Designing a minibinder against an ASCH domain-containing protein

Target, an ASCH domain-containing protein: MVFLFKDFHMAPILRGEKTQTRRLHKHPRRVGSIHQCRTTLFGQPFARIRIKRVWQERLCDISVEDALAEGGYTPEEYIRGMLEMHEKRGLQRTDLVWCYEFEVV

Starting binder: DVFDEVDALYQKVRQSNSAKVRLENMRKIRDTMVKNKDDKDFKDFRNMVPRELIKEFRKLVKEYPELKEEADKVISAFKELIDPKLPDFEY

In silico complex, binder last:
């Protein structure tokens, strides 16, 4: 399967600095599953990742450590960015999101 | 997975040297998308996937103008799958 990332997350993922992603998935992806990382849906992948951990939490409950793992954000920067990205879907700070910890393989 | 099937077919369209093979796989993409439009695991991406395929098929036509007539028919089918009232989930 595929994870779609913004262009600016490509280098942090490859450097091992971004090791988490939060998604508005209906169904979680499984621990141990391997996914292509792409910046366009049908383009060439820039990496492959294995899912190490899956959990749910409210967007607003993201920790300092986890916000760093999302790409070097503070929790407030990360929350604000997610709310802006998903404005049309009506995402709220208190909504549950699926959280994935991953490693490049 | 429906997306993985569509992706594999699209890669065959790009990699082929034969217009016949390209057209055949373009039709298979259309048929797969229409057949699976209500598949519970696929319908969450119902708007994203056809929108991206329309972009890709337009690029293909610029590169291979002989595909235009069939690509336009397939693009029309993709446009009919899009429902702006449905949420856009991301991959």
């Amino acid at each position: 399967m595929v994870f779609l990332f913004k262009d600016f997350h490509m280098a942090p993922i490859l450097r091992g600095e971004k090791t988490q992603t939060r998604r508005l998935h209906k169904h979680p992806r499984r621990v141990g599953s391997i996914h292509q990382c792409r910046t366009t849906l049908f383009g060439q992948p820039f990496a492959r990742i294995r899912i190490k951990r899956v959990w749910q939490e409210r967007l607003c409950d993201i920790s300092v450590e986890d916000a760093l793992a999302e790409g070097g954000y503070t929790p407030e920067e990360y929350i604000r960015g997610m709310l802006e990205m998903h404005e049309k879907r009506g995402l709220q700070r208190t909504d549950l999101v699926w959280c994935y910890e991953f490693e490049v393989v | 997975d429906v997306f993985d099937e569509v992706d594999a077919l699209y890669q065959k369209v790009r990699q082929s040297n034969s217009a016949k093979v390209r057209l055949e796989n373009m039709r298979k993409i259309r048929d797969t998308m229409v057949k699976n439009k209500d598949d519970k695991d696929f319908k969450d991406f119902r708007n994203m996937v056809p929108r991206e395929l329309i972009k890709e098929f337009r690029k293909l036509v610029k590169e291979y103008p002989e595909l235009k007539e069939e690509a336009d028919k397939v693009i029309s089918a993709f446009k009919e799958l899009i429902d702006p009232k449905l949420p856009d989930f991301e991959y």

All structures and shifts in binding described here are a computational model's predictions, not experimental observations.

Trial 1 applies F3→L/M48→P/L53→V/D88→Y to the starting binder, which is the template until a design outranks it. The result ranks far lower. In the template, F3, M48 and L53 together cover target V2, L41 and F42. The model cannot place the variant reliably, so the cause is uncertain, but proline may distort helix 3 while the smaller L3 and V53 thin this hydrophobic cover.

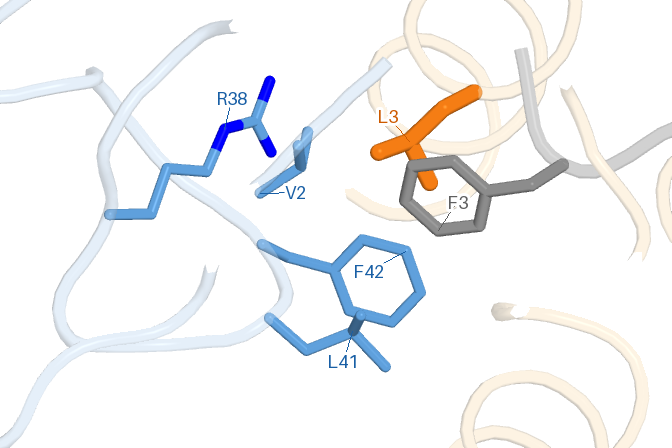
F3→L beside target V2, R38, L41 and F42, with the old side chain gray, the new one orange and target residues blue. The close-ups each come from a single predicted structure, whose polar contacts are dashed; a bond that most other predictions lack is treated as absent in the text.

Trial 2, F3→V/V6→L/M48→W/D88→N, ranks about level with the template, which stays. W48 spreads over target L4, T40 and L41, whereas L6 only grazes target F42. The binder shifts, gaining a hydrogen bond from D4 to target Q36 and losing the salt bridge from D7 to target R38. These gains and losses may cancel.

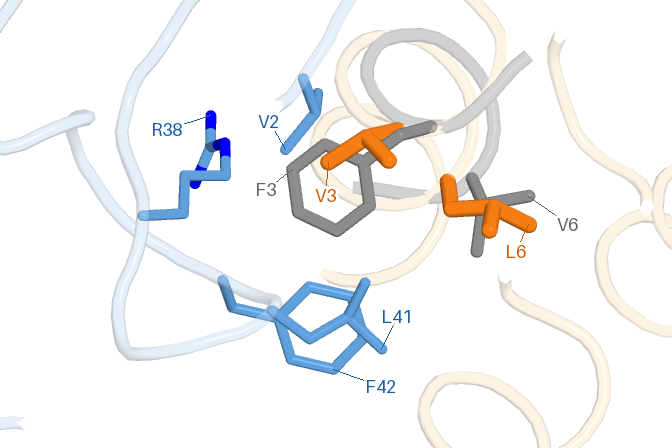
F3→V/V6→L near target V2, R38, L41 and F42, with the old binder overlaid on the new pose.

Trial 3, M48→L, is predicted to impair binding. Both side chains rest against target L41 from helix 3. Branched leucine may fit less comfortably than flexible methionine, but the contacts do not explain the drop.

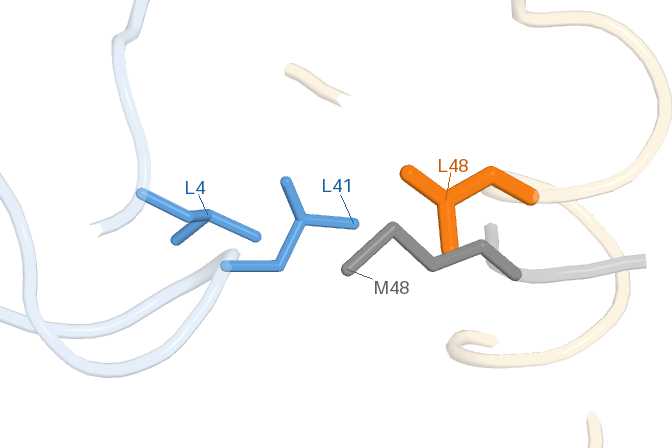
M48→L beside target L4 and L41.

Trial 4, F45→I/M48→L/P50→L/A77→V, is predicted to improve binding greatly and becomes the template. On helix 3, I45 meets target M1, where phenylalanine had no lasting contact. The binder repositions so that D1 hydrogen-bonds to the backbone of target M1, D4 to target Q36, and binder F3 trades target F42 for R38. Neither L50 nor V77 steadily engages the target, though removing a proline may regularize helix 3. Since M48→L alone ranks lower, the gain probably depends on one or more of the other changes.

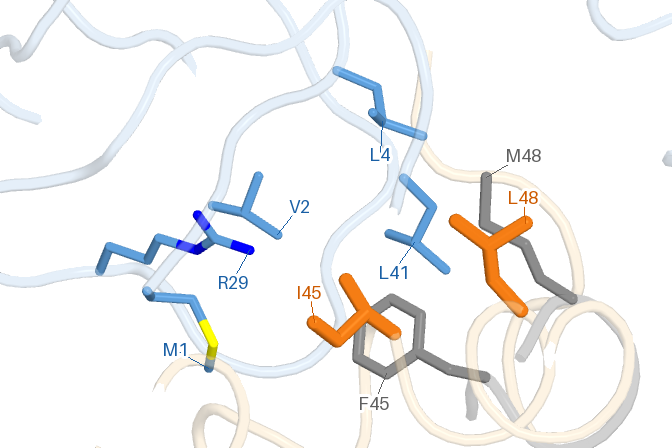
M48→L/F45→I with target M1, V2, L4, R29 and L41.

With P87→Y/F89→E/E90→W/Y91→Q in the C-terminal tail, trial 5 is less likely to bind, by the model. W90 lies against target R23 and L24 but cannot replace the salt bridges from E90 to target R23 and R29. The aromatic packing of F89 and Y91 around target M85 also goes. The new contacts, including Y87 against target R89, apparently fail to compensate.

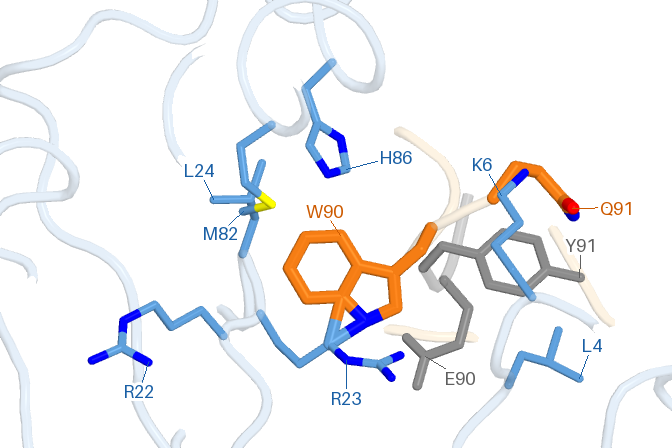
Y91→Q/E90→W near target L4, K6, R23 and L24, with the old binder overlaid on the new pose.

Trial 6 makes F3→Y in helix 1 and ranks lower. The ring keeps its neighbors, adds target M1, and gains hydrogen bonds to target R38 and the L41 backbone. Elsewhere, binder D44 loses its bond to the backbone of target H27. That loss, or the cost of stripping water from the hydroxyl, may outweigh the extra bonds.

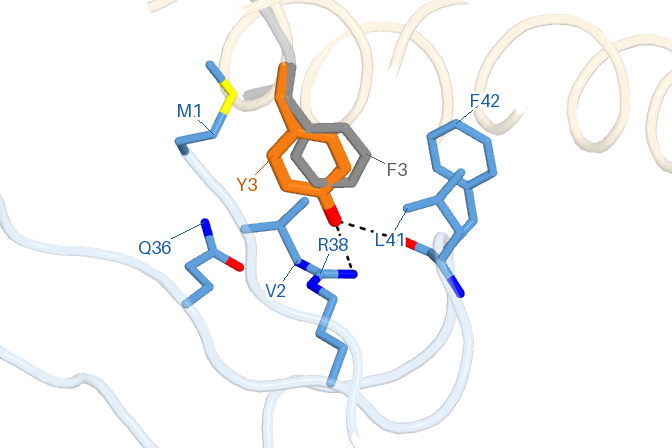
F3→Y among target M1, V2, R38 and L41.

Trial 7, D41→E, is predicted to improve binding, and the change joins the template. On helix 3, D41 forms a salt bridge with target R30, while the longer E41 only brushes target M1 and the loop from H27 to R30. A more mobile negative charge may suit this basic loop, although the contacts offer no clear reason for the gain.

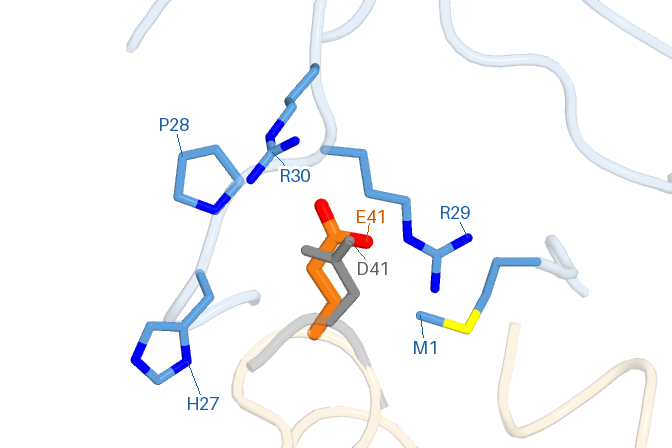
D41→E beside target M1, H27, P28, R29 and R30.

Trial 8 combines D1→E/Q11→L/D44→G/Y91→F and ranks far lower. Positions 1, 11 and 44 all lose hydrogen bonds to the target backbone, at M1, F42, and K26 and H27 respectively. Glycine may also loosen helix 3. F91 keeps the tyrosine's packing partners, so the lost polar anchors are the likelier cause.

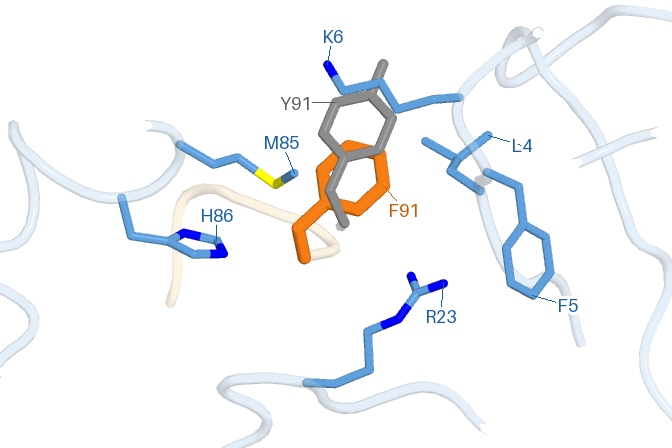
Y91→F against target L4, F5, K6 and M85.

In trial 9, F3→W/Y10→F/L48→Y/D88→W is predicted to impair binding. The rings at 3, 10 and 48 retain the old partners, and Y48 adds target L4. In the tail, however, W88 gives up the salt bridge from D88 to target R89 and finds no stable substitute, which may account for part of the decline.

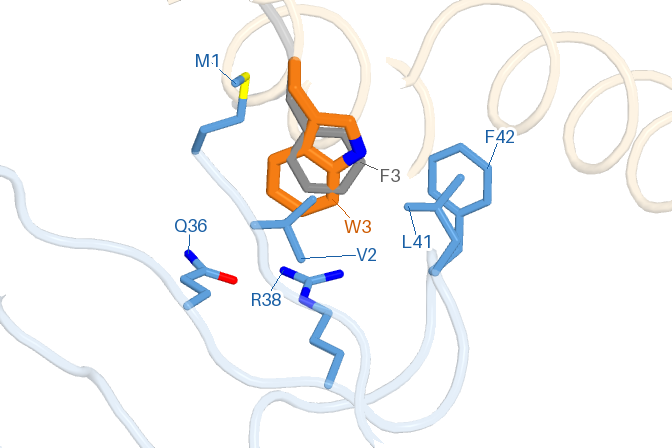
F3→W among target M1, V2, R38 and L41.

Trial 10, V49→R, is far less likely to bind, by the model. V49 sits on helix 3 against target L41, and the variant has no dependable bound structure. A long, charged side chain probably cannot be accommodated at this hydrophobic contact.

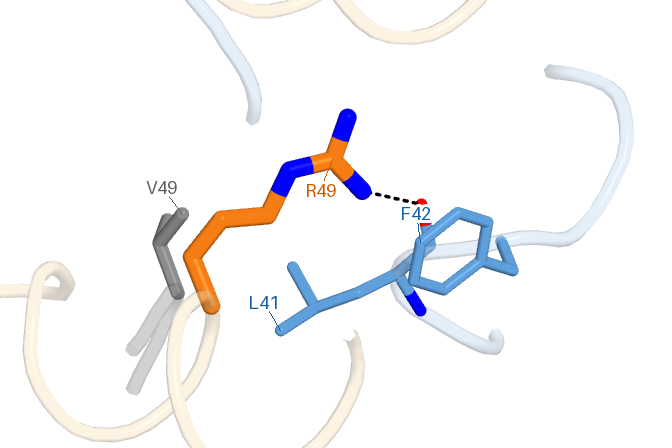
V49→R beside target L41 and F42.

Trial 11, D1→N/F3→W/V6→A/P87→K, ranks far lower. N1 loses the hydrogen bond to target M1, A6 offers target F42 less surface, and K87 brings a positive charge near target R89. The binder also moves, taking K40 off target H27. Repulsion and lost anchoring could both contribute.

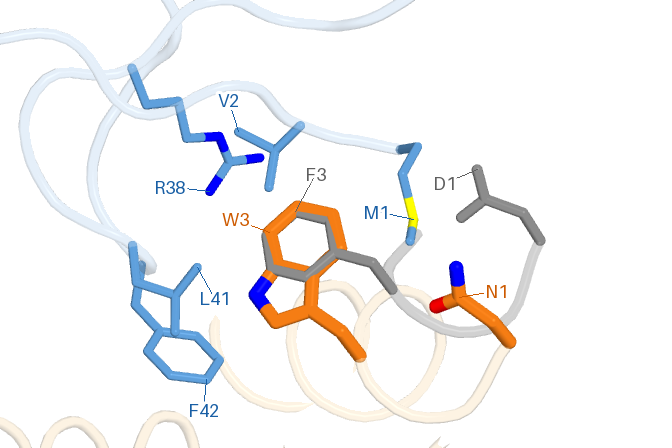
F3→W/D1→N near target M1, V2, R38, L41 and F42.

For trial 12, R14→Q/F42→L/F89→Y/E90→M, the model predicts impaired binding. M90 keeps the backbone hydrogen bond to target R23 and the packing against L4, but loses the salt bridges to target R23 and R29 and the bond to H25. Y89 gains a hydrogen bond to target R89, and binder positions 14 and 42 are marginal contacts to begin with. As in trial 5, the missing acid at 90 is a plausible cause.

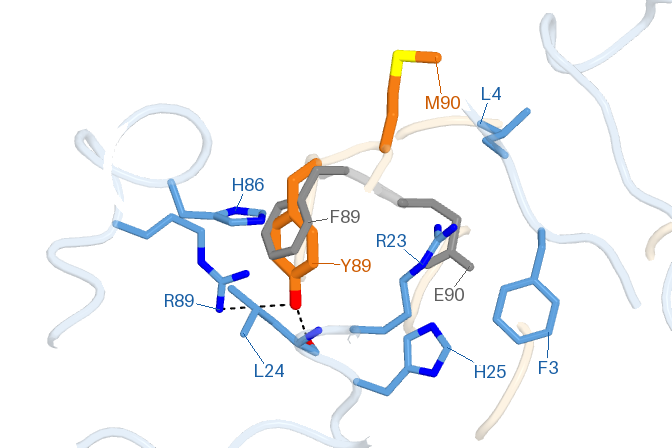
E90→M/F89→Y with target L4, R23, L24, H25, H86 and R89.

Trial 13, R14→K, leaves predicted binding about the same and is not carried forward. R14, on helix 1, only skims target F42, so losing that contact while keeping the charge seems to cost little.

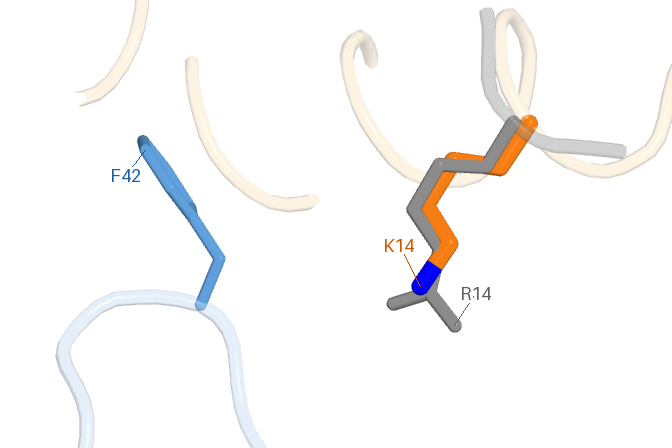
R14→K near target F42.

Trial 14, D7→S/D44→Y/E52→Y/L53→W, is predicted to impair binding severely. In the template, D7 pairs with target R38, D44 bonds to the backbone of target K26 and H27, and E52 and L53 lie against target F42. No reliable placement emerges for the variant. Removing those acids while crowding helix 3 with large rings may spoil the fit.

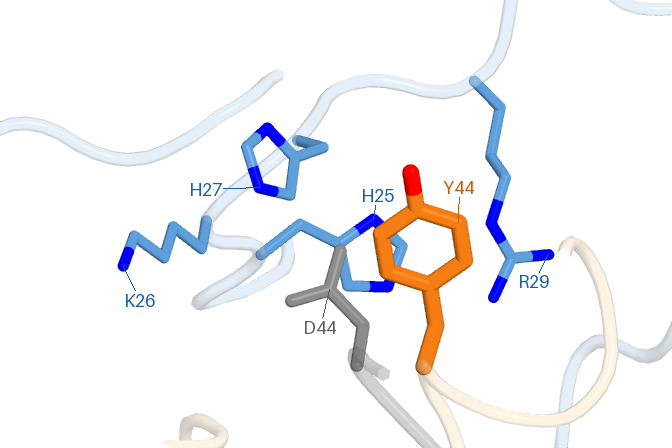
D44→Y beside target H25, K26, H27 and R29.

Trial 15, E63→K, ranks about the same, and the template stands. Neither residue at this helix 3 position holds onto the target, which may be why charge reversal is tolerated. Binder L48 slips off target L41 without an evident penalty.

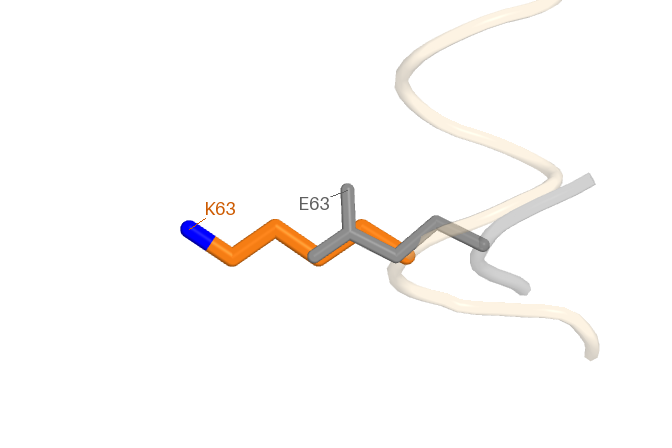
E63→K, with no target residue close enough to draw.

Trial 16, N17→D, makes little difference to predicted binding and is not kept. This loop position has no persistent target partner before or after, and an added contact between binder F3 and target F42 brings no clear benefit.

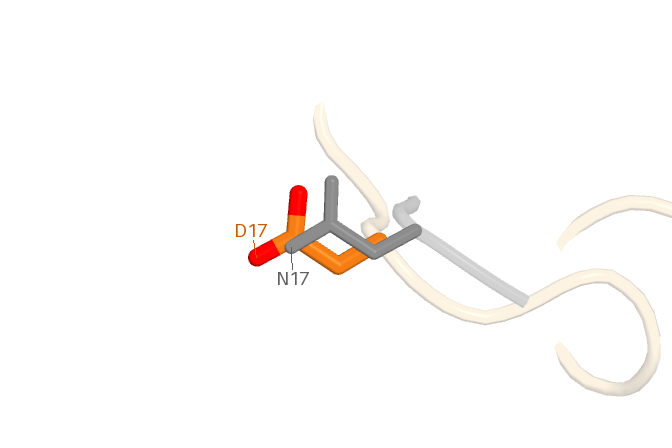
N17→D, with no target residue near enough to show.

Trial 17, F3→R/K40→Y/F89→E/E90→T, is much less likely to bind, by the model. Charges replace the rings that lie against target V2 and L41 (binder F3) and target L24 and R89 (binder F89). T90 lacks the charge to pair with target R23 and R29, and Y40 alters a residue that meets target H27. The model finds no trustworthy arrangement, so the individual effects are unknown.

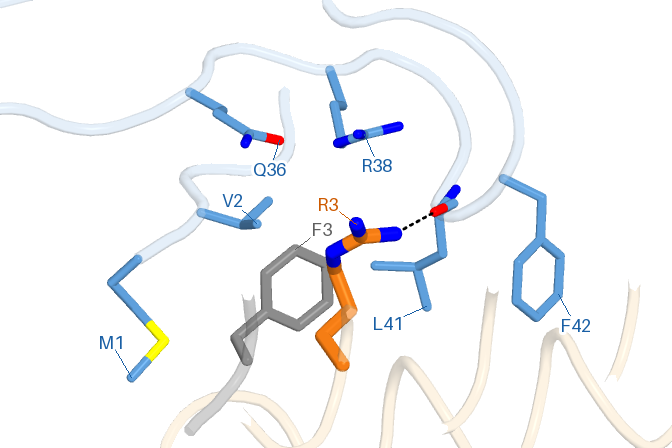
F3→R among target M1, V2, R38 and L41.

The best design overall is that of trial 7, which carries D41→E/F45→I/M48→L/P50→L/A77→V and ranks far higher than the start, with a confidently predicted interface.

Final binder: DVFDEVDALYQKVRQSNSAKVRLENMRKIRDTMVKNKDDKEFKDIRNLVLRELIKEFRKLVKEYPELKEEADKVISVFKELIDPKLPDFEY

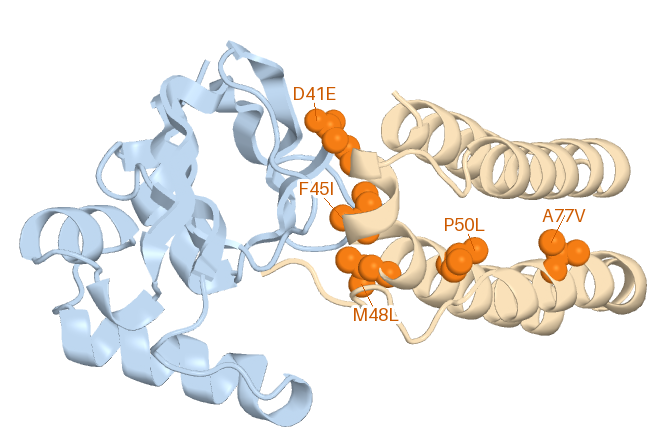
The final complex, with the target pale blue, the binder pale orange and side chains that differ from the start as orange spheres.

The predictions favor a binder that surrounds target L41 and F42 with mostly hydrophobic side chains: aromatic F3 and Y10, and aliphatic V6, L48, V49 and L53, with I45 reaching target M1. Single changes support phenylalanine over tyrosine at 3, valine over arginine at 49, and glutamate over aspartate at 41. Leucine at 48 is favored only as part of the set with I45, L50 and V77.

Around this core, the model favors acids facing the target's basic residues: D7 at target R38, D44 at the K26 and H27 backbone, D88 at R89, and E90 at R23 and R29. Binder D1 and Q11 add hydrogen bonds to the target backbone, and F89 and Y91 supply aromatic packing in the tail, though these preferences all rest on combined changes. The predictions argue against putting charge into the hydrophobic patch and, less directly, against removing those acids, adding proline or glycine to helix 3, or placing a positive charge beside target R89.